Student: The target is a phosphate ABC transporter substrate-binding protein from Undibacterium, with this sequence: MATIKTSYAVLLLVLSLSSNVCAYGQSSIAVVVNEKSEITSLSREELAAVYLGNLSSKVGTRELKPVDMEESETRDKFYQNLLGRSRNQMHAYWSRLVFTNRARPPKEYREEIIVDTLLANTSAIAYLPQSQVKPGMRVLLVIN

The starting binder is a nanobody: EVQLVESGGGLVQAGGSLRLSCVASGIISSNSVMAWYRQPPGNERDWVATIVRELRFYADSVKGRFTVSRDNAKNTLYLQMNSLEPEDTATYYCWDIDRDIWGQGTLVTVSS

How does it sit on the target?

Tutor: The structures and binding effects here are all computed, not measured. Numbering is sequential along each chain, with no antibody scheme.

The site is mostly helical. In the binder's CDR1, N31 hydrogen-bonds to the target loop at G84 and R85, and V33 rests against target R85 and Y93. In CDR2, V52 and R53 meet target L83, while L55 and F57 lie along the target helix bearing R44, E45 and A48. In CDR3, W95 and I97 cover target L97, D100 leans on target R96, and D98 forms a salt bridge with target R85. The framework also reaches target N54 and R102.

Student: The first round swaps binder R53->L. Is it expected to gain or lose affinity?

Tutor: It is expected to gain, and it becomes the running best. The arginine hydrogen-bonds to the backbone of target N81 and L82, but sits near target R44, another positive charge. Leucine gives up those bonds and keeps the contact with target L83, while binder W47 shifts from target N54 to L55. Relief of the repulsion plausibly outweighs the lost bonds.

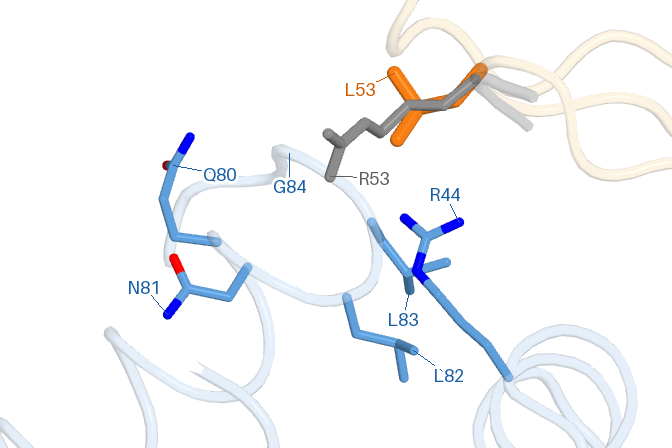
R53->L near target R44, N81, L82 and L83, with the old side chain gray, the new one orange and target residues blue. The close-ups each come from a single predicted structure, whose polar contacts are dashed; the text follows the consensus of the predictions, so the two can differ.

Student: For E54->I, which way does binding move?

Tutor: Sharply downward, in the prediction. Binder E54 forms a salt bridge with target R44, which isoleucine cannot do, and the variant has no reliable placement on the target. The charge pairing probably matters, and E54 stays.

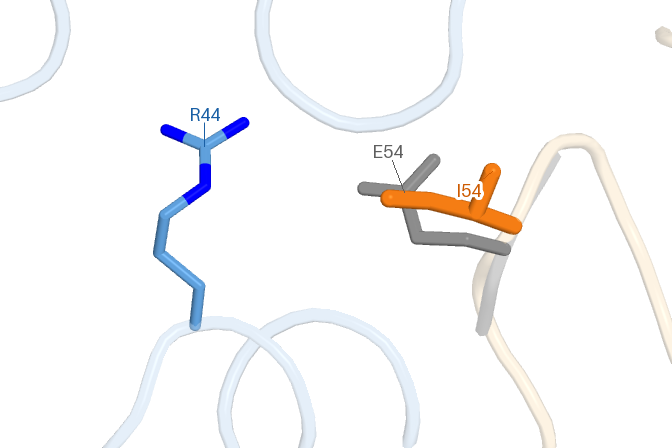
E54->I beside target R44.

Student: Is I97->H worse at binding than the running best?

Tutor: Yes, it is predicted to be far worse. Binder I97 lies against target Y93 and R96 in the running best, and with histidine the binding arrangement becomes uncertain. A polar ring may be a poor substitute for an aliphatic side chain there.

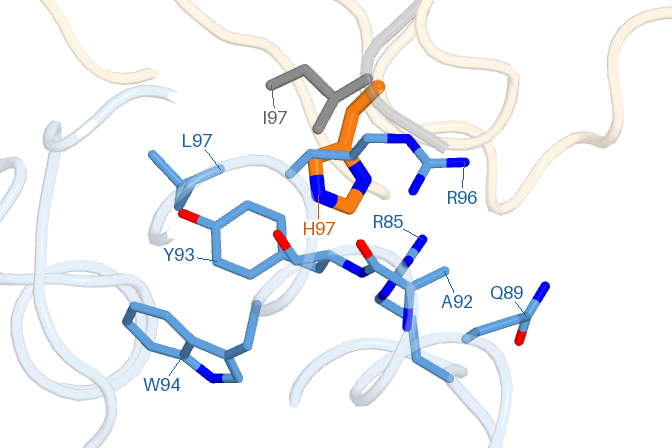
I97->H laid onto the earlier design's pose, near target Y93, R96 and L97.

Student: Should V33->T gain or lose affinity?

Tutor: It is expected to lose a great deal. Valine touches target R85 and Y93, whereas the threonine variant finds no convincing fit. The two are nearly the same shape, so the likely cost is putting a hydroxyl where a methyl group was packed.

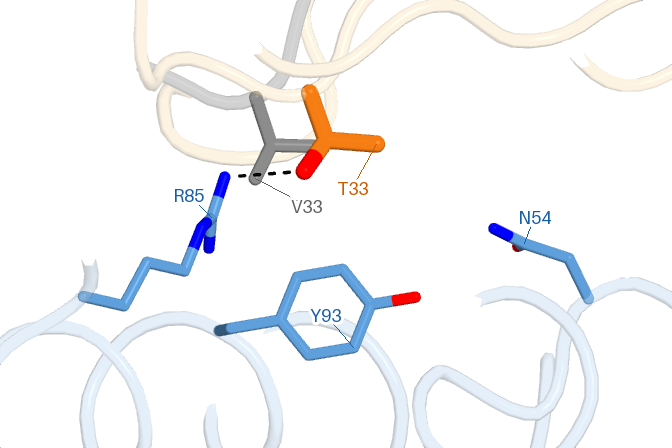
V33->T with target N54, R85 and Y93.

Student: What direction does binding take with binder L55->F?

Tutor: Upward: predicted binding improves, and the running best now carries R53->L/L55->F. Leucine touches target R44 and E45; phenylalanine keeps both and also reaches target A48 and L83. Elsewhere, binder D100 gains a salt bridge with target R96, and binder F57 leaves target L52. The larger ring seems to fill space between neighbouring target helices.

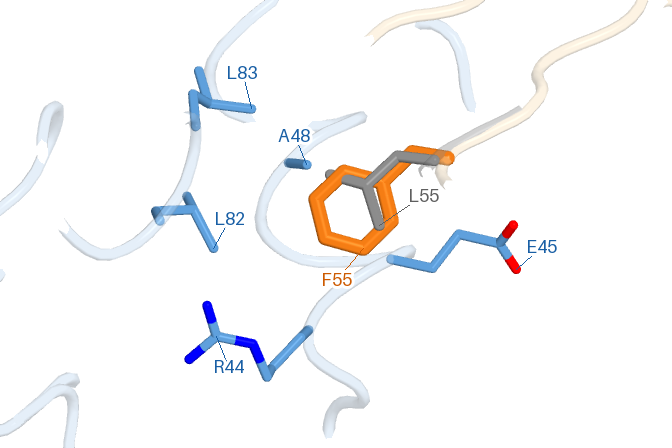
L55->F among target R44, E45, A48 and L83.

Student: Does binder I97->L bind worse than this new running best?

Tutor: No, it is computed to be about equivalent, so I97 stays. Leucine still meets target Y93 and R96, and adds a backbone hydrogen bond to the latter. However, the salt bridge from binder D100 goes, as do the contacts of binder Y37 with target R102 and binder F57 with target E45. Gains and losses may cancel.

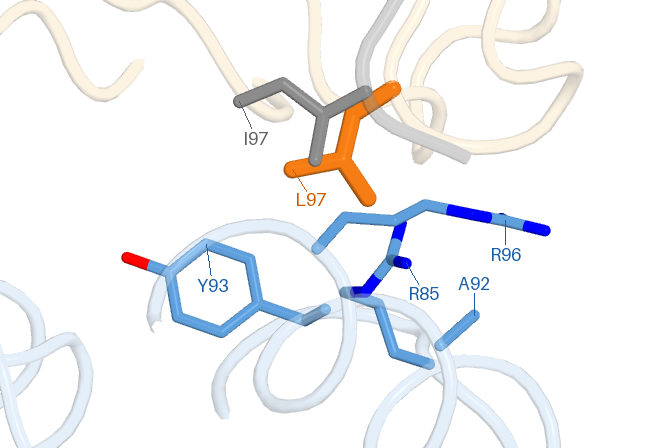
I97->L near target A92, Y93 and R96.

Student: Is D100->Y predicted to gain or lose affinity?

Tutor: The prediction is a loss. Either side chain can rest on target R96, but only aspartate pairs with its charge. Binder Y37 also loses touch with target R102. An aromatic ring apparently does not make up for the salt bridge.

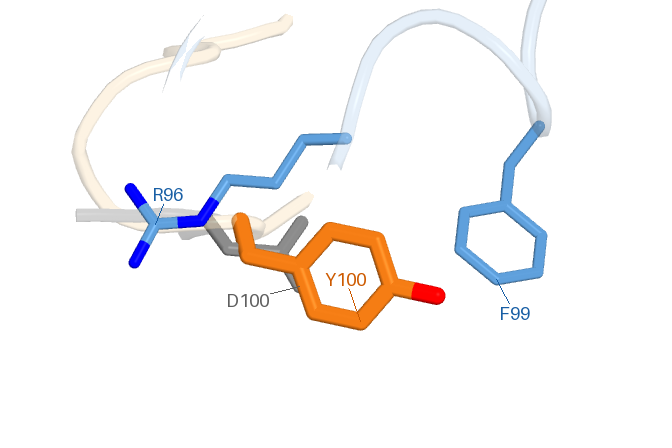
D100->Y with target R96 and F99.

Student: The next round tries I97->H with binder F55 in place. Which way does binding go?

Tutor: Steeply downward, as modelled. This time histidine sits against target Y93 and R96 just as isoleucine does, so the contacts do not explain the drop. The cost of burying its polar nitrogens is one possibility.

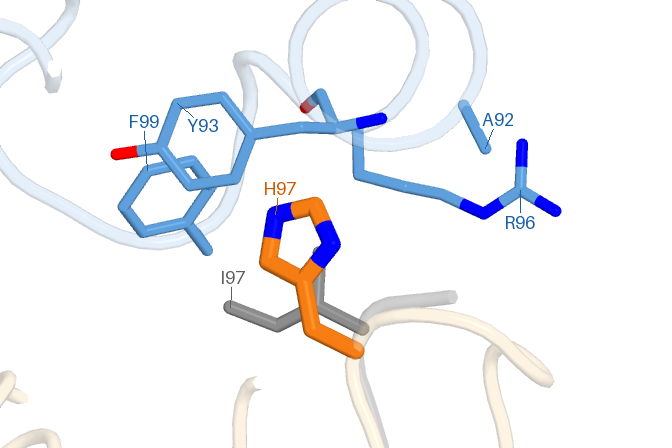
I97->H beside target A92, Y93, R96 and F99.

Student: Is V52->I a worse binder than the running best?

Tutor: No, predicted binding is about the same. Valine only grazes target L52, L83 and R85, and the longer isoleucine settles against L83 and R85. That closer fit brings no clear benefit, so V52 is kept.

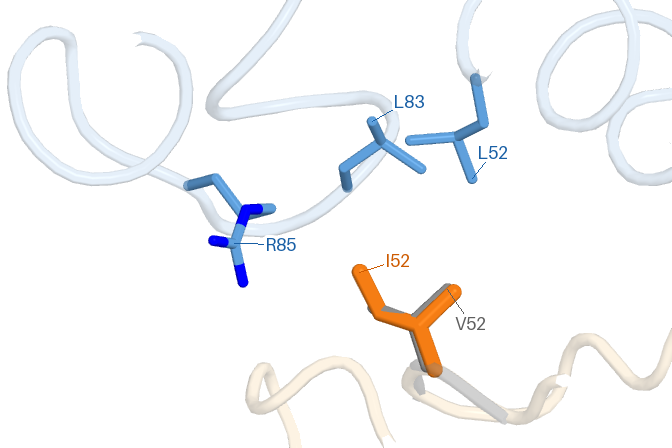
V52->I facing target L52, L83 and R85.

Student: Would N31->D gain or lose affinity?

Tutor: It is predicted to lose heavily. Binder N31 hydrogen-bonds to the backbone of target G84 and to target Q89, and through its own backbone to target R85. With aspartate, no trustworthy pose emerges. Asparagine's amide can donate hydrogen bonds and a carboxylate cannot, which may be decisive even with an arginine nearby.

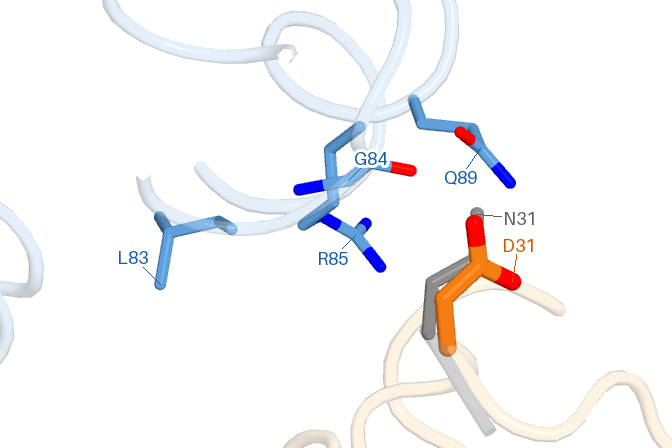
N31->D laid onto the earlier design's pose, near target G84, R85 and Q89.

Student: How does binding shift with I97->P?

Tutor: Downward, by the prediction. Proline keeps isoleucine's contacts with target Y93 and R96, so they offer no explanation. It does constrain the backbone and remove an amide hydrogen, which might strain CDR3.

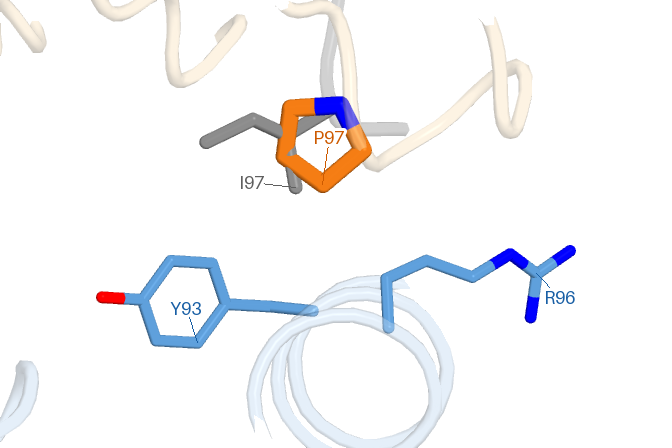
I97->P against target Y93 and R96.

Student: Is V33->F worse than the running best?

Tutor: Yes, its modelled binding is weaker. The ring keeps target R85 and Y93 and reaches target L52, which binder F57 also regains. But binder N31 loses its packing against target G84 and its bond to Q89, and binder Y37 leaves target R102. The bulk seems to disturb neighbouring contacts.

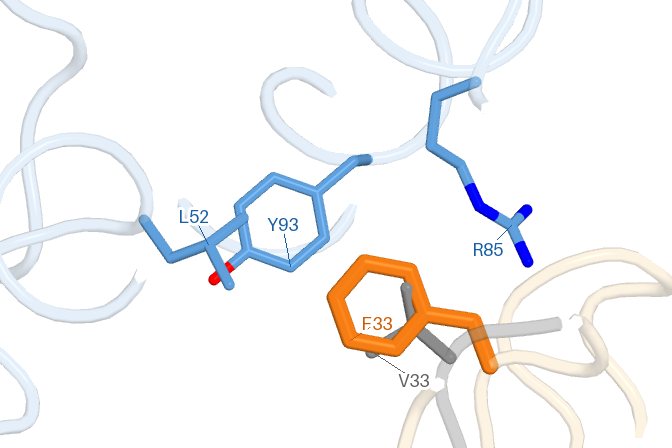
V33->F with target L52, R85 and Y93.

Student: Is affinity expected to rise or fall with L53->F?

Tutor: It is expected to fall, and by a lot. Leucine nestles against target L83, while phenylalanine makes no lasting contact with the target. Being hydrophobic is apparently not enough here; the rigid ring may not fit where leucine does.

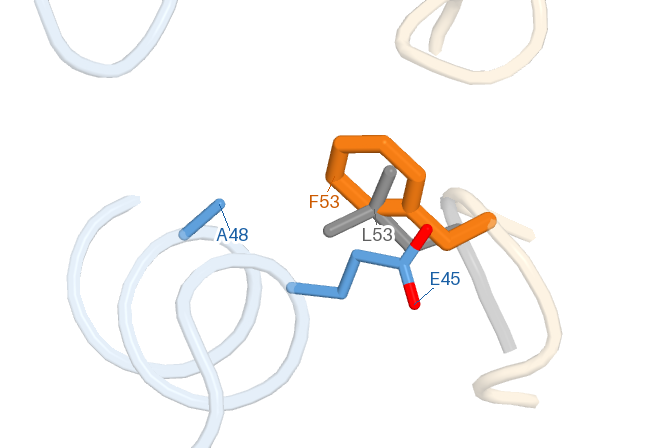
L53->F with the old binder laid onto the new pose, showing target E45 and A48.

Student: For F57->Y, what is the direction of any change?

Tutor: No clear change in binding is predicted, and F57 stays. Phenylalanine lies on target E45, A48, A49 and L55. Tyrosine drops A48 but hydrogen-bonds to the backbone of target E45 and A49. Binder V52 picks up target L83, while binder N31 loses its bond to target Q89. The new bonds may only repay those losses and the cost of taking a hydroxyl out of water.

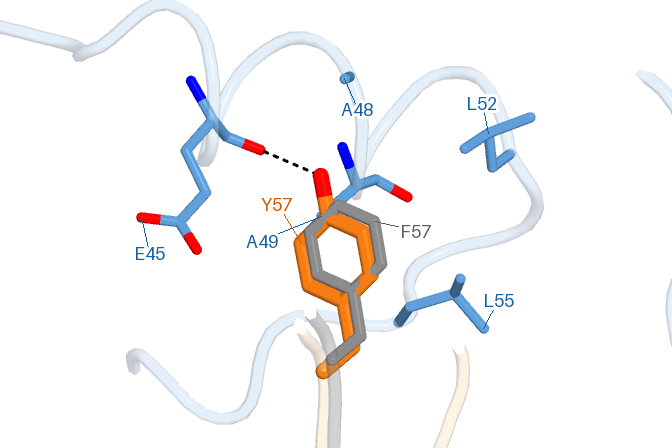
F57->Y along target E45, A48, A49 and L55.

Student: Does L53->W bind less well than the running best?

Tutor: Yes, far less well in the prediction. Tryptophan gives up leucine's contact with target L83 and finds no stable replacement, although binder F57 regains target L52. Together with phenylalanine, this suggests that the position suits aromatic bulk poorly.

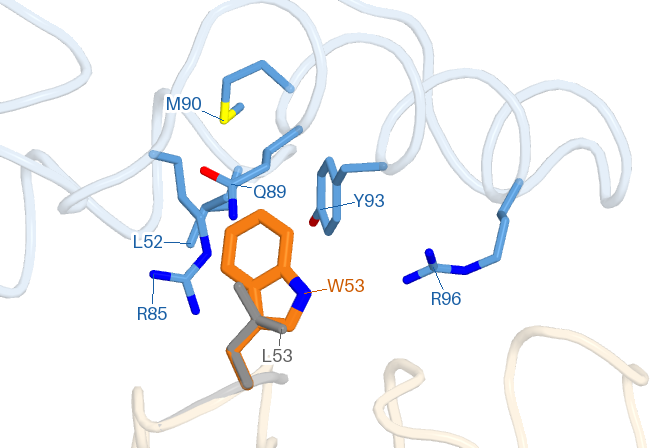
L53->W with the old binder laid onto the new pose, showing target L52, R85, Q89 and Y93.

Student: Does W95->R stand to gain or lose affinity?

Tutor: A large loss is expected. Tryptophan lies against target R96 and L97, whereas arginine only brushes target R96 and T100. Binder N31 also loosens from target G84 and Q89, and binder Y37 from target R102. Losing a broad nonpolar face probably hurts, as may placing a positive charge near target R96.

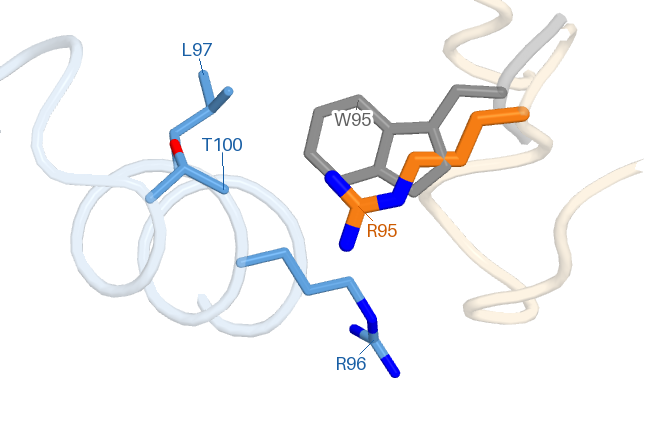
W95->R near target R96, L97 and T100.

Student: Which way does V33->Y take binding?

Tutor: Downward: computed binding weakens. Tyrosine retains valine's contacts with target R85 and Y93 and hydrogen-bonds to the backbone of target L83, while binder V52 gains target L52. Yet binder N31 loses its hold on target G84 and Q89. As with phenylalanine, a large ring seems to win contacts at that neighbour's expense.

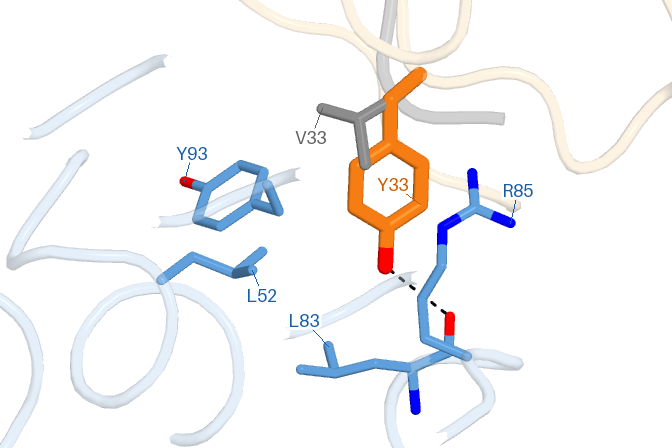
V33->Y among target L52, L83, R85 and Y93.

Student: Is F57->W worse at binding than the running best?

Tutor: No, it is predicted to be about equal, and the swap is not carried forward. Tryptophan keeps target E45, A48, A49 and L55, adds L52, and hydrogen-bonds to the backbone of E45. This surface appears to have room for a bigger ring without rewarding it.

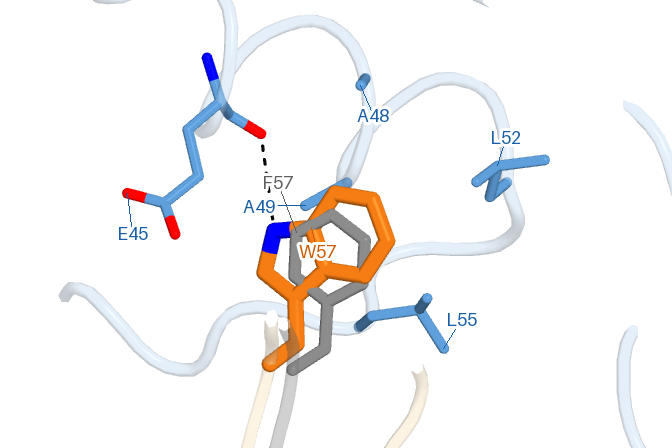
F57->W along target E45, A48, A49, L52 and L55.

Student: Which design is best overall?

Tutor: The one carrying R53->L/L55->F. It is predicted to bind far better than the start, though confidence in its modelled interface is only moderate. Its sequence is: EVQLVESGGGLVQAGGSLRLSCVASGIISSNSVMAWYRQPPGNERDWVATIVLEFRFYADSVKGRFTVSRDNAKNTLYLQMNSLEPEDTATYYCWDIDRDIWGQGTLVTVSS

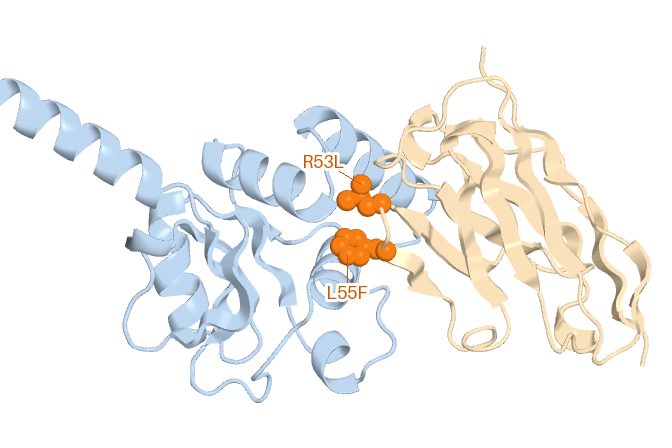
The final complex, with the target pale blue, the binder pale orange and the side chains from R53->L/L55->F as orange spheres.

Student: So what does this target want from a binder?

Tutor: The predictions favor well-sized hydrophobic side chains around target L83: leucine at binder position 53, and phenylalanine at 55, where it also spans target R44, E45 and A48. They favor acids facing the target's arginines, with binder D100 at target R96 and binder E54 near target R44, although that last salt bridge is not evident in the final complex. Binder D98 pairs with target R85, but no swap tests it.

Elsewhere on the binder, they favor a hydrogen-bonding amide at 31, a small nonpolar valine at 33, tryptophan at 95, and isoleucine or leucine at 97. There is more freedom at 52, which takes valine or isoleucine, and at 57, where phenylalanine, tyrosine and tryptophan fare alike.

They argue against arginine at binder positions 53 and 95, aromatic bulk at 33 and 53, threonine at 33, aspartate at 31, histidine or proline at 97, and removing the acids at 54 and 100. An added contact does not by itself improve predicted binding, especially when it costs binder N31 its hydrogen bonds.